Interviewer: The target is bacterial bacterioferritin: MRGNEAIIAYLNRYLAFELTGIKQYLLHSRSAADQGFSRLAEVQLEYSREEATHAARIMDRILFLEGVPTLVDMHPVELGQDALQQLGHDQRLVTEAIALLREGIAACEQVADFVSRDFLREMLDDEERHSHWIATQLDLAAKIGRQNYLQSQV

The starting nanobody, numbered sequentially along its chain, is: EVQLVESGGGLVQPGGSLRLSCAASGRIFDMFILAWFRQAPGQEREFVAGITMRSDGSLYADSVRGRFTNSRDNSKNTLYLQMNSLRAEDTAVYYCAAIFPSRESGQPYLQFDTYWGQGTLVTVSS

A model of the two together, with the target as the first chain:
């Protein structure tokens, strides 16, 4: 099916964030695991896997619209020096993803691409939940202190 | 809903000891942390000590490390705080807190819910 070129271009822009998220959350998961923070590592691995599911869905949509998926990372993956800095980096990435998803939903609405709009809305819900999870981790760290927060993640 | 009952507060001289207890009952299934916070007059509530339910890891604020020891009686779901070498700055209302992950859909937890006891007063009089 021949798709709208602006929607295909948008989907490729958002795909770059998903690919960055896959790598970044996986790296933070393995870093947390190496330090013995197994609870944090498990959750971050699940978020990496969620991003992979999103990336696959976006690629499928681009191909269905007769576009070509672009697999070039738009953002370098940054390893924070500790788990709380890593959560801060993740929060920044998710915040940018949420803004881009809201842009894409509006663009899809304008051209009546309701299928793309609907799954972007589902991804927006997932990203908002991820953002809230990061915020609750940072709030707990503020309440009990950095070292105690990290110990709670063993 | 979780219920928290604190006891063991009182008046003690500097250098003395007290033992606080917090009995948790009701919703204890997915409790993440059972902890002590304290609030001195004119101050914000601050973390003191706690235990992680998953790994029995002990948590301590820097100001009490080495002086306070927490322990847990699994058969009673009771957190104890042994407070030794008490100082005037330890004077506060001590609150038991139960911290739960918020679960809304089977996704990773979105936030933590904290439930508080009524508090028990510890006075260290010089």
């Amino acid at each position: 099916m021949r798709g709208n070129e602006a929607i295909i271009a948008y989907l490729n822009r958002y795909l770059a964030f998903e690919l960055t998220g896959i790598k970044q959350y996986l790296l933070h998961s393995r870093s947390a695991a190496d330090q013995g923070f197994s609870r944090l590592a498990e959750v971050q691995l699940e978020y990496s896997r969620e991003e992979a599911t999103h990336a696959a869905r976006i690629m499928d949509r681009i191909l269905f619209l007769e576009g070509v998926p672009t697999l070039v990372d738009m953002h370098p993956v940054e390893l924070g020096q500790d788990a709380l800095q890593q959560l801060g980096h993740d929060q920044r990435l998710v915040t940018e993803a949420i803004a881009l998803l809201r842009e894409g939903i509006a663009a899809c609405e304008q051209v009546a691409d309701f299928v793309s709009r609907d799954f972007l809305r589902e991804m927006l819900d997932d990203e908002e939940r991820h953002s809230h999870w990061i915020a609750t981790q940072l709030d707990l760290a503020a309440k009990i202190g950095r070292q105690n927060y990290l110990q709670s993640q063993v | 809903e979780v219920q928290l009952v604190e006891s063991g507060g009182g008046l003690v001289q500097p250098g003395g000891s007290l033992r606080l207890s917090c009995a948790a009952s009701g919703r204890i299934f997915d409790m993440f942390i059972l902890a002590w916070f304290r609030q001195a007059p004119g101050q914000e509530r601050e973390f003191v000590a706690g235990i992680t339910m998953r790994s029995d890891g002990s948590l301590y604020a820097d100001s009490v490390r080495g002086r306070f020891t927490n322990s847990r009686d699994n058969s009673k779901n009771t957190l104890y705080l042994q407070m030794n070498s008490l100082r005037a700055e330890d004077t506060a209302v001590y609150y038991c807190a139960a911290i739960f992950p918020s679960r809304e859909s089977g996704q990773p937890y979105l936030q933590f819910d904290t439930y508080w006891g009524q508090g028990t007063l510890v006075t260290v009089s010089s």

Designer: All structures and binding outcomes here are computed, not measured.

Interviewer: Does R54->L + P108->W + Y109->W improve affinity?

Designer: No, predicted affinity drops. Binder R54 in CDR2 sits near target R39, a like charge, while CDR3's P108 and Y109 make little contact. Removing that repulsion sounds helpful, but alongside two bulky tryptophans the variant has no reliable pose, so the cause is unclear.

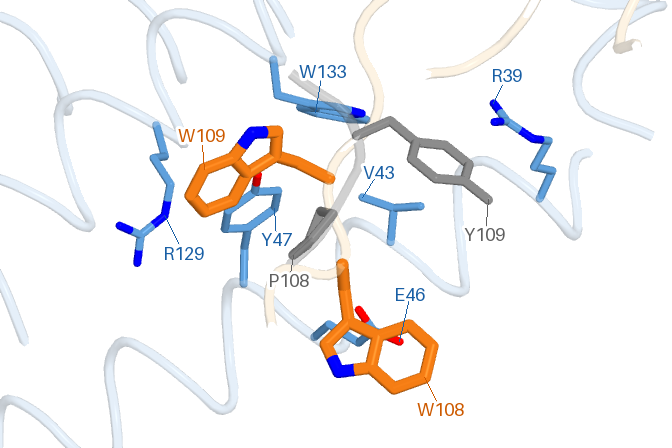
P108->W and Y109->W on the parent's pose near target V43, E46 and W133, with old side chains gray, new ones orange and target residues blue. Each close-up shows one of several predicted models, with close polar atoms joined by dashes; only those that persist from model to model count as bonds in the text.

Interviewer: With F32->G + L59->F + L110->N + F112->Y, is the complex more or less stable?

Designer: Far less stable, in the prediction. All four parent residues pack against the target, including CDR1's F32 against target R39, L140 and S152. Glycine and asparagine may surrender too much nonpolar surface, but no dependable pose shows it.

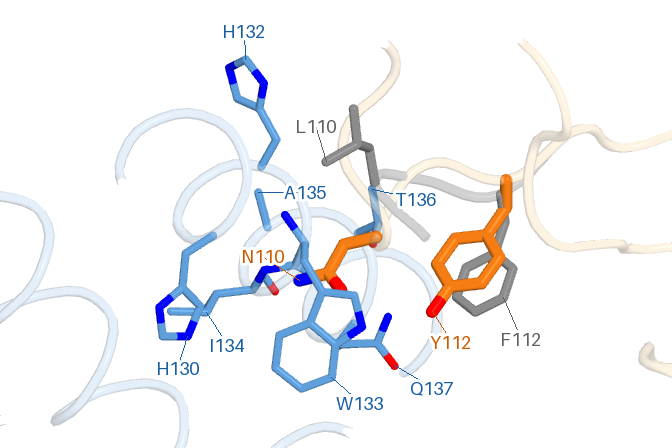
L110->N and F112->Y on the parent's pose near target H132, T136 and Q137.

Interviewer: Any binding benefit from R54->Y + L59->H + Q107->F?

Designer: None, it's a large predicted liability. Binder L59 in CDR2 rests against target N148 and Q151, while Q107 in CDR3 has no lasting contact. Histidine may fit less well than leucine, though the variant's placement is too uncertain to tell.

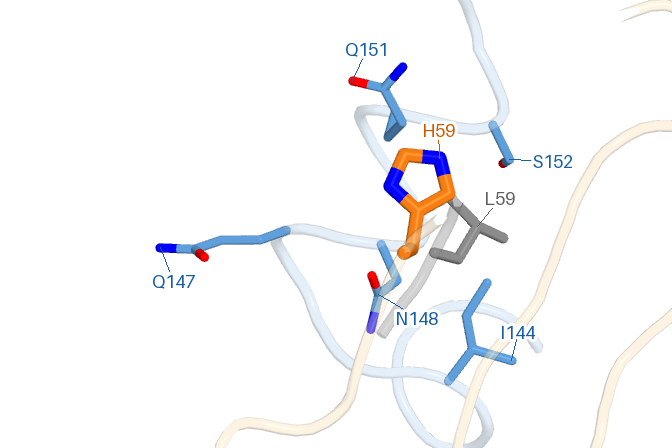
L59->H on the parent's pose near target N148 and Q151.

Interviewer: Does affinity rise with F32->Y + R54->D + L59->N?

Designer: No, computed affinity falls sharply. Aspartate could in principle attract target R39, but the other edits add polarity at two packing positions. No convincing pose emerges to separate these effects.

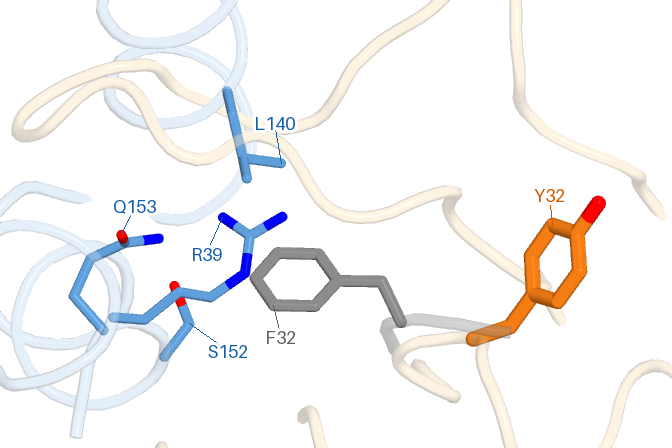
F32->Y on the parent's pose near target R39, L140 and S152.

Interviewer: What does F32->S + S58->T + L59->V + P108->L do to stability?

Designer: The modelled complex is much less stable and has no settled pose. Binder S58 only grazes target Q151, so shrinking the packing residues F32 and L59 is the likelier cost. The starting design remains the parent.

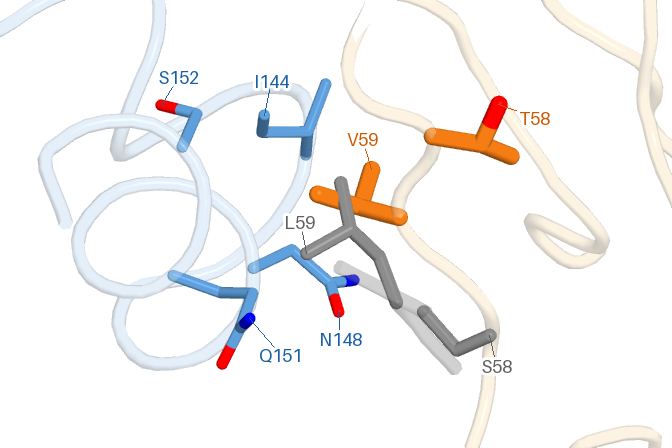
S58->T and L59->V near target N148, Q151 and S152.

Interviewer: Is anything gained from S58->Y + Q107->H + L110->Y + T114->Y?

Designer: Yes, a predicted benefit, and this becomes the parent. In CDR3, H107 gains a hydrogen bond to target E50, and Y114 packs against target K143, which threonine only brushed. Y110 trades leucine's packing on target H132 for light, broader contact, while Y58 still skims target Q151. Binder E104 also gains a salt bridge to target R129. The gain may come from CDR3 reaching more of the helical surface.

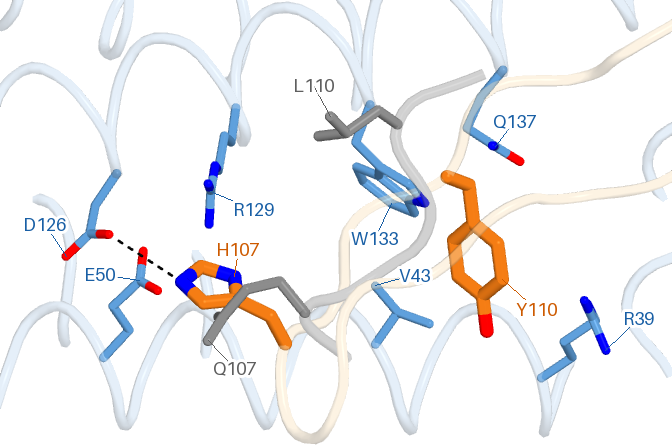
L110->Y and Q107->H near target V43, E50, R129 and W133.

Interviewer: Does T52->V + L59->R improve affinity?

Designer: No, predicted affinity drops steeply, with no trustworthy pose. Binder T52 in CDR2 packs against target S152, and valine keeps roughly its shape. Replacing leucine with a long, charged arginine is the more drastic edit and so the stronger suspect.

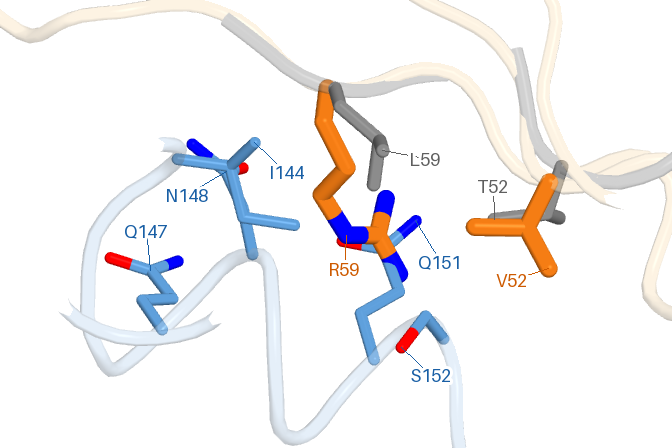
T52->V and L59->R on the parent's pose near target N148, Q151 and S152.

Interviewer: Would F32->H + T52->V + P101->E + F112->Y make the complex more or less stable?

Designer: More stable by prediction, so all four carry forward. In CDR3, E101 forms a salt bridge with target R39, which proline hardly reached. Y112 keeps packing on target Q137 and L140 and adds hydrogen bonds to Q137 and Q153, as suits a hydroxyl-bearing ring beside amides. Binder H32 loses its packing on target R39 but, like V52, stays against S152. Valine's tolerance here points further toward L59->R in the previous trial.

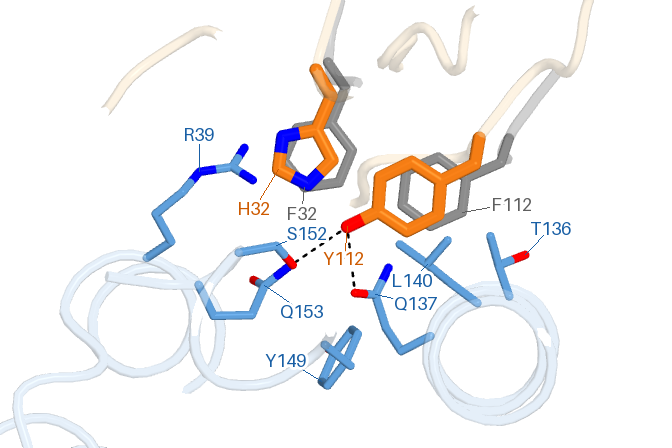
F112->Y and F32->H near target R39, Q137, S152 and Q153.

Interviewer: Any benefit from L59->F + P108->G + Y109->R + Y110->F?

Designer: None, it's a predicted liability. Binder R109 forms salt bridges with target E46 and E50 but loses tyrosine's packing on W133. F59 trades target Q151 for I144, G108 replaces packing on target E46 with a backbone hydrogen bond, and F110 moves from target V43 to R39. Lost packing and glycine's flexibility may outweigh the new charge pairs.

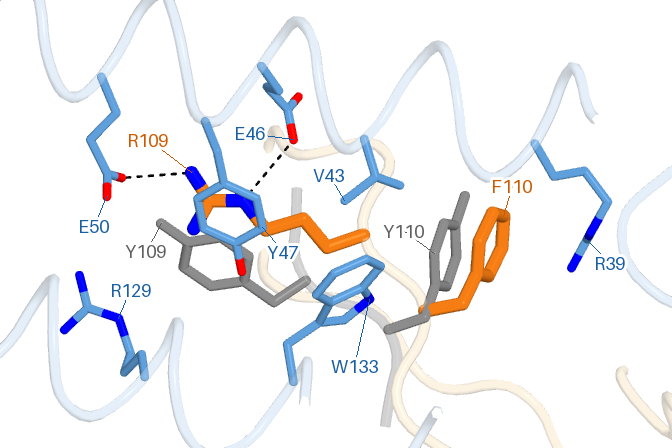
Y109->R and Y110->F near target R39, E46, E50 and W133.

Interviewer: Is affinity higher with P108->I + Y109->D?

Designer: Yes, computed affinity improves, giving a new parent. Binder I108 extends proline's packing on target E46 to E42 and V43. D109 stays against target Y47 and W133, swaps a hydrogen bond with E50 for one with Y47, and takes over the R129 salt bridge from binder E104. Either edit could drive the gain.

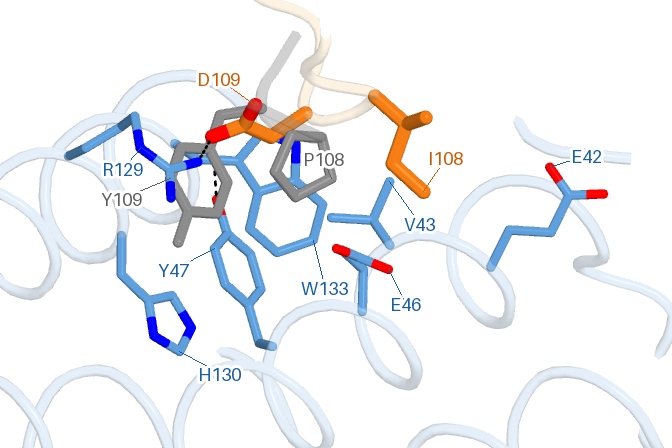
P108->I and Y109->D near target V43, E46, Y47 and R129.

Interviewer: How does stability respond to E101->N + D109->G?

Designer: The modelled complex is about equally stable, and the parent stays. Binder N101 keeps a hydrogen bond to target R39, but both salt bridges go, and G109 makes only glancing contact. Binder I108 shifts toward target Y47 and E50, perhaps compensating. Neither acid appears essential.

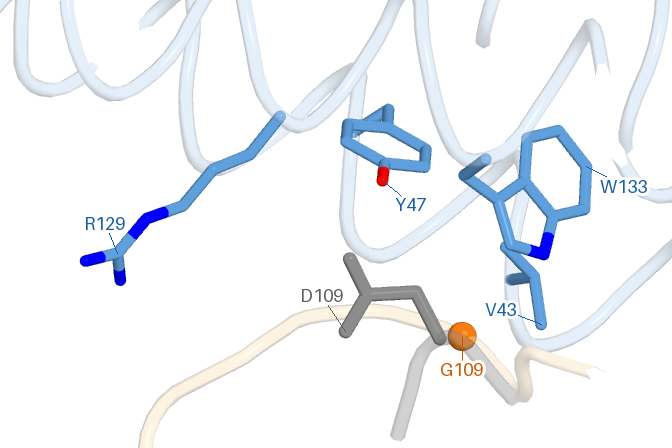
D109->G near target Y47, R129 and W133.

Interviewer: Does binding benefit from H32->W + Y58->W + E101->D + Y110->W?

Designer: No predicted benefit or harm, so none is kept. Binder W32 packs more widely, reaching target L140 and Y149. W58 retains the backbone hydrogen bond to target Q151, and D101 the salt bridge to R39. But the pose shifts, and W110 leaves target R39 and V43 for H132 through D139. Gains and losses may cancel.

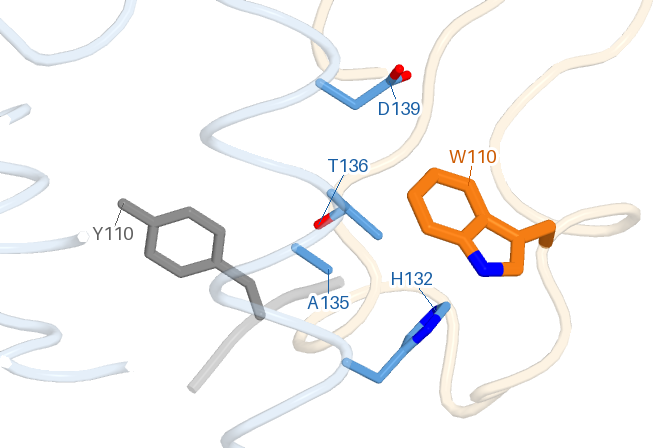
Y110->W near target H132, A135, T136 and D139, with the old binder laid onto the new pose.

Interviewer: Does E104->I + Y110->W + Q111->Y improve affinity?

Designer: Yes, predicted affinity improves, and this becomes the parent. Here binder W110 stays against target R39, V43 and Q137 and adds L40, though it loses tyrosine's hydrogen-bond contacts. Y111 gives up glutamine's hydrogen bonds and packs on target H132 and T136. Binder position 104 has no stable contact either way, while Y114 gains a hydrogen bond to target D139. Broader aromatic packing plausibly helps.

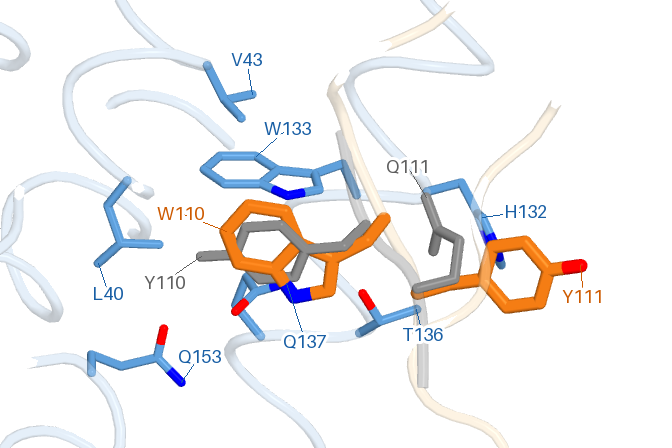
Y110->W and Q111->Y near target L40, V43, H132 and T136.

Interviewer: With I33->Q + H107->Y, is the complex more or less stable?

Designer: Much less stable in the model, with no credible pose. Binder I33 in CDR1 lies lightly against target L140, I144 and S152, a largely nonpolar patch that may not suit glutamine. Binder H107 by now packs and hydrogen-bonds with target R129, which tyrosine could disturb. Either could be responsible.

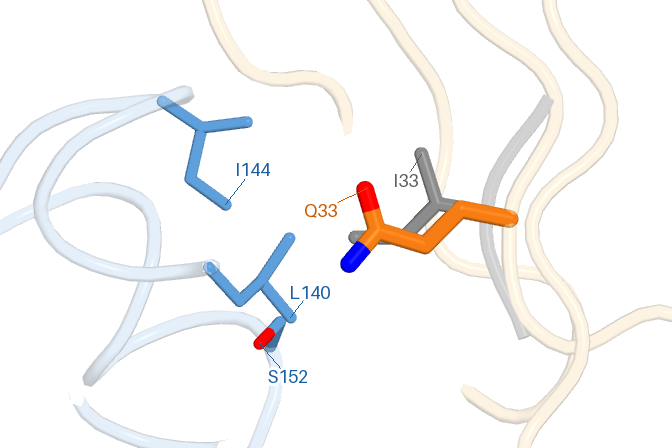
I33->Q on the parent's pose near target L140, I144 and S152.

Interviewer: Any binding benefit from G57->I + R103->P?

Designer: No benefit and no harm is predicted, so the parent stays. Binder I57 in CDR2 packs on target Q151, which glycine only skimmed, and P103 in CDR3 removes a positive charge near target R39. However, binder H32 loses its hydrogen bond to target S152, possibly offsetting both.

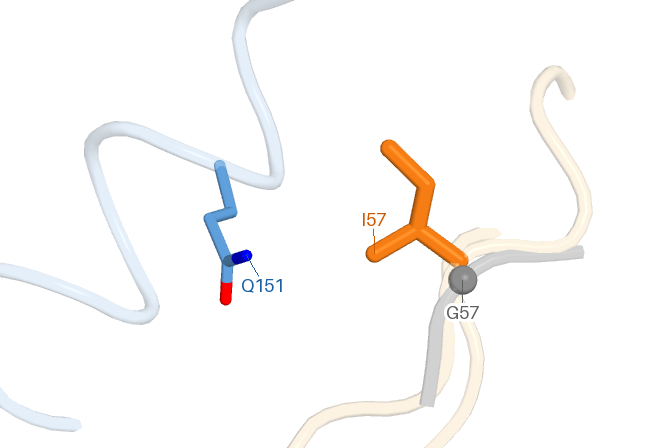
G57->I beside target Q151.

Interviewer: Which design is best overall?

Designer: The one from the E104->I + Y110->W + Q111->Y trial, predicted to bind far better than the start, with a confidently modelled interface: EVQLVESGGGLVQPGGSLRLSCAASGRIFDMHILAWFRQAPGQEREFVAGIVMRSDGYLYADSVRGRFTNSRDNSKNTLYLQMNSLRAEDTAVYYCAAIFESRISGHIDWYYDYYWGQGTLVTVSS

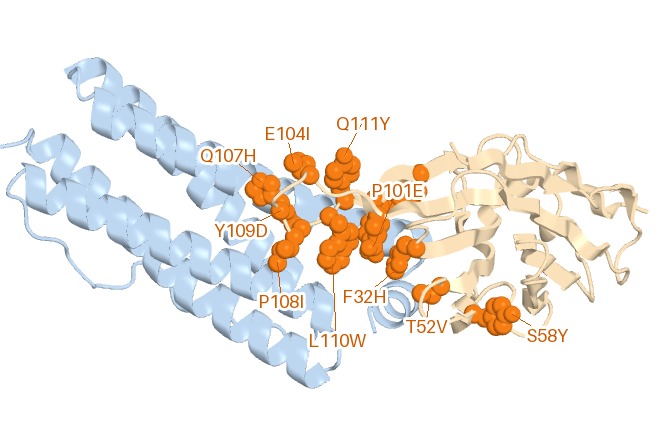
The final complex, with the target pale blue, the binder pale orange and side chains that differ from the start as orange spheres.

Interviewer: What does this target want from a binder?

Designer: The predictions favor an aromatic CDR3 across its helices: binder W110 on target L40 and V43, Y111 on H132 and T136, Y112 on Q137 and L140, and Y114 on D139 and K143. Nonpolar binder I108 covers target E42, V43 and E46, and binder H107 meets target R129. Acids at binder 101 and 109 complement target R39 and R129, though they seem replaceable.

Toward the target's C-terminus, the predictions favor binder H32 and V52 against S152, and L59 against N148 and Q151. Framework F37 and F47 pack on target K143 and I144.

Avoid replacing binder L59, since every variant doing so fares worse, and be wary of shrinking position 32 or combining I33->Q with H107->Y. No edit is tested alone, so these preferences remain inferences, and extra salt bridges or bulk don't guarantee better predicted binding.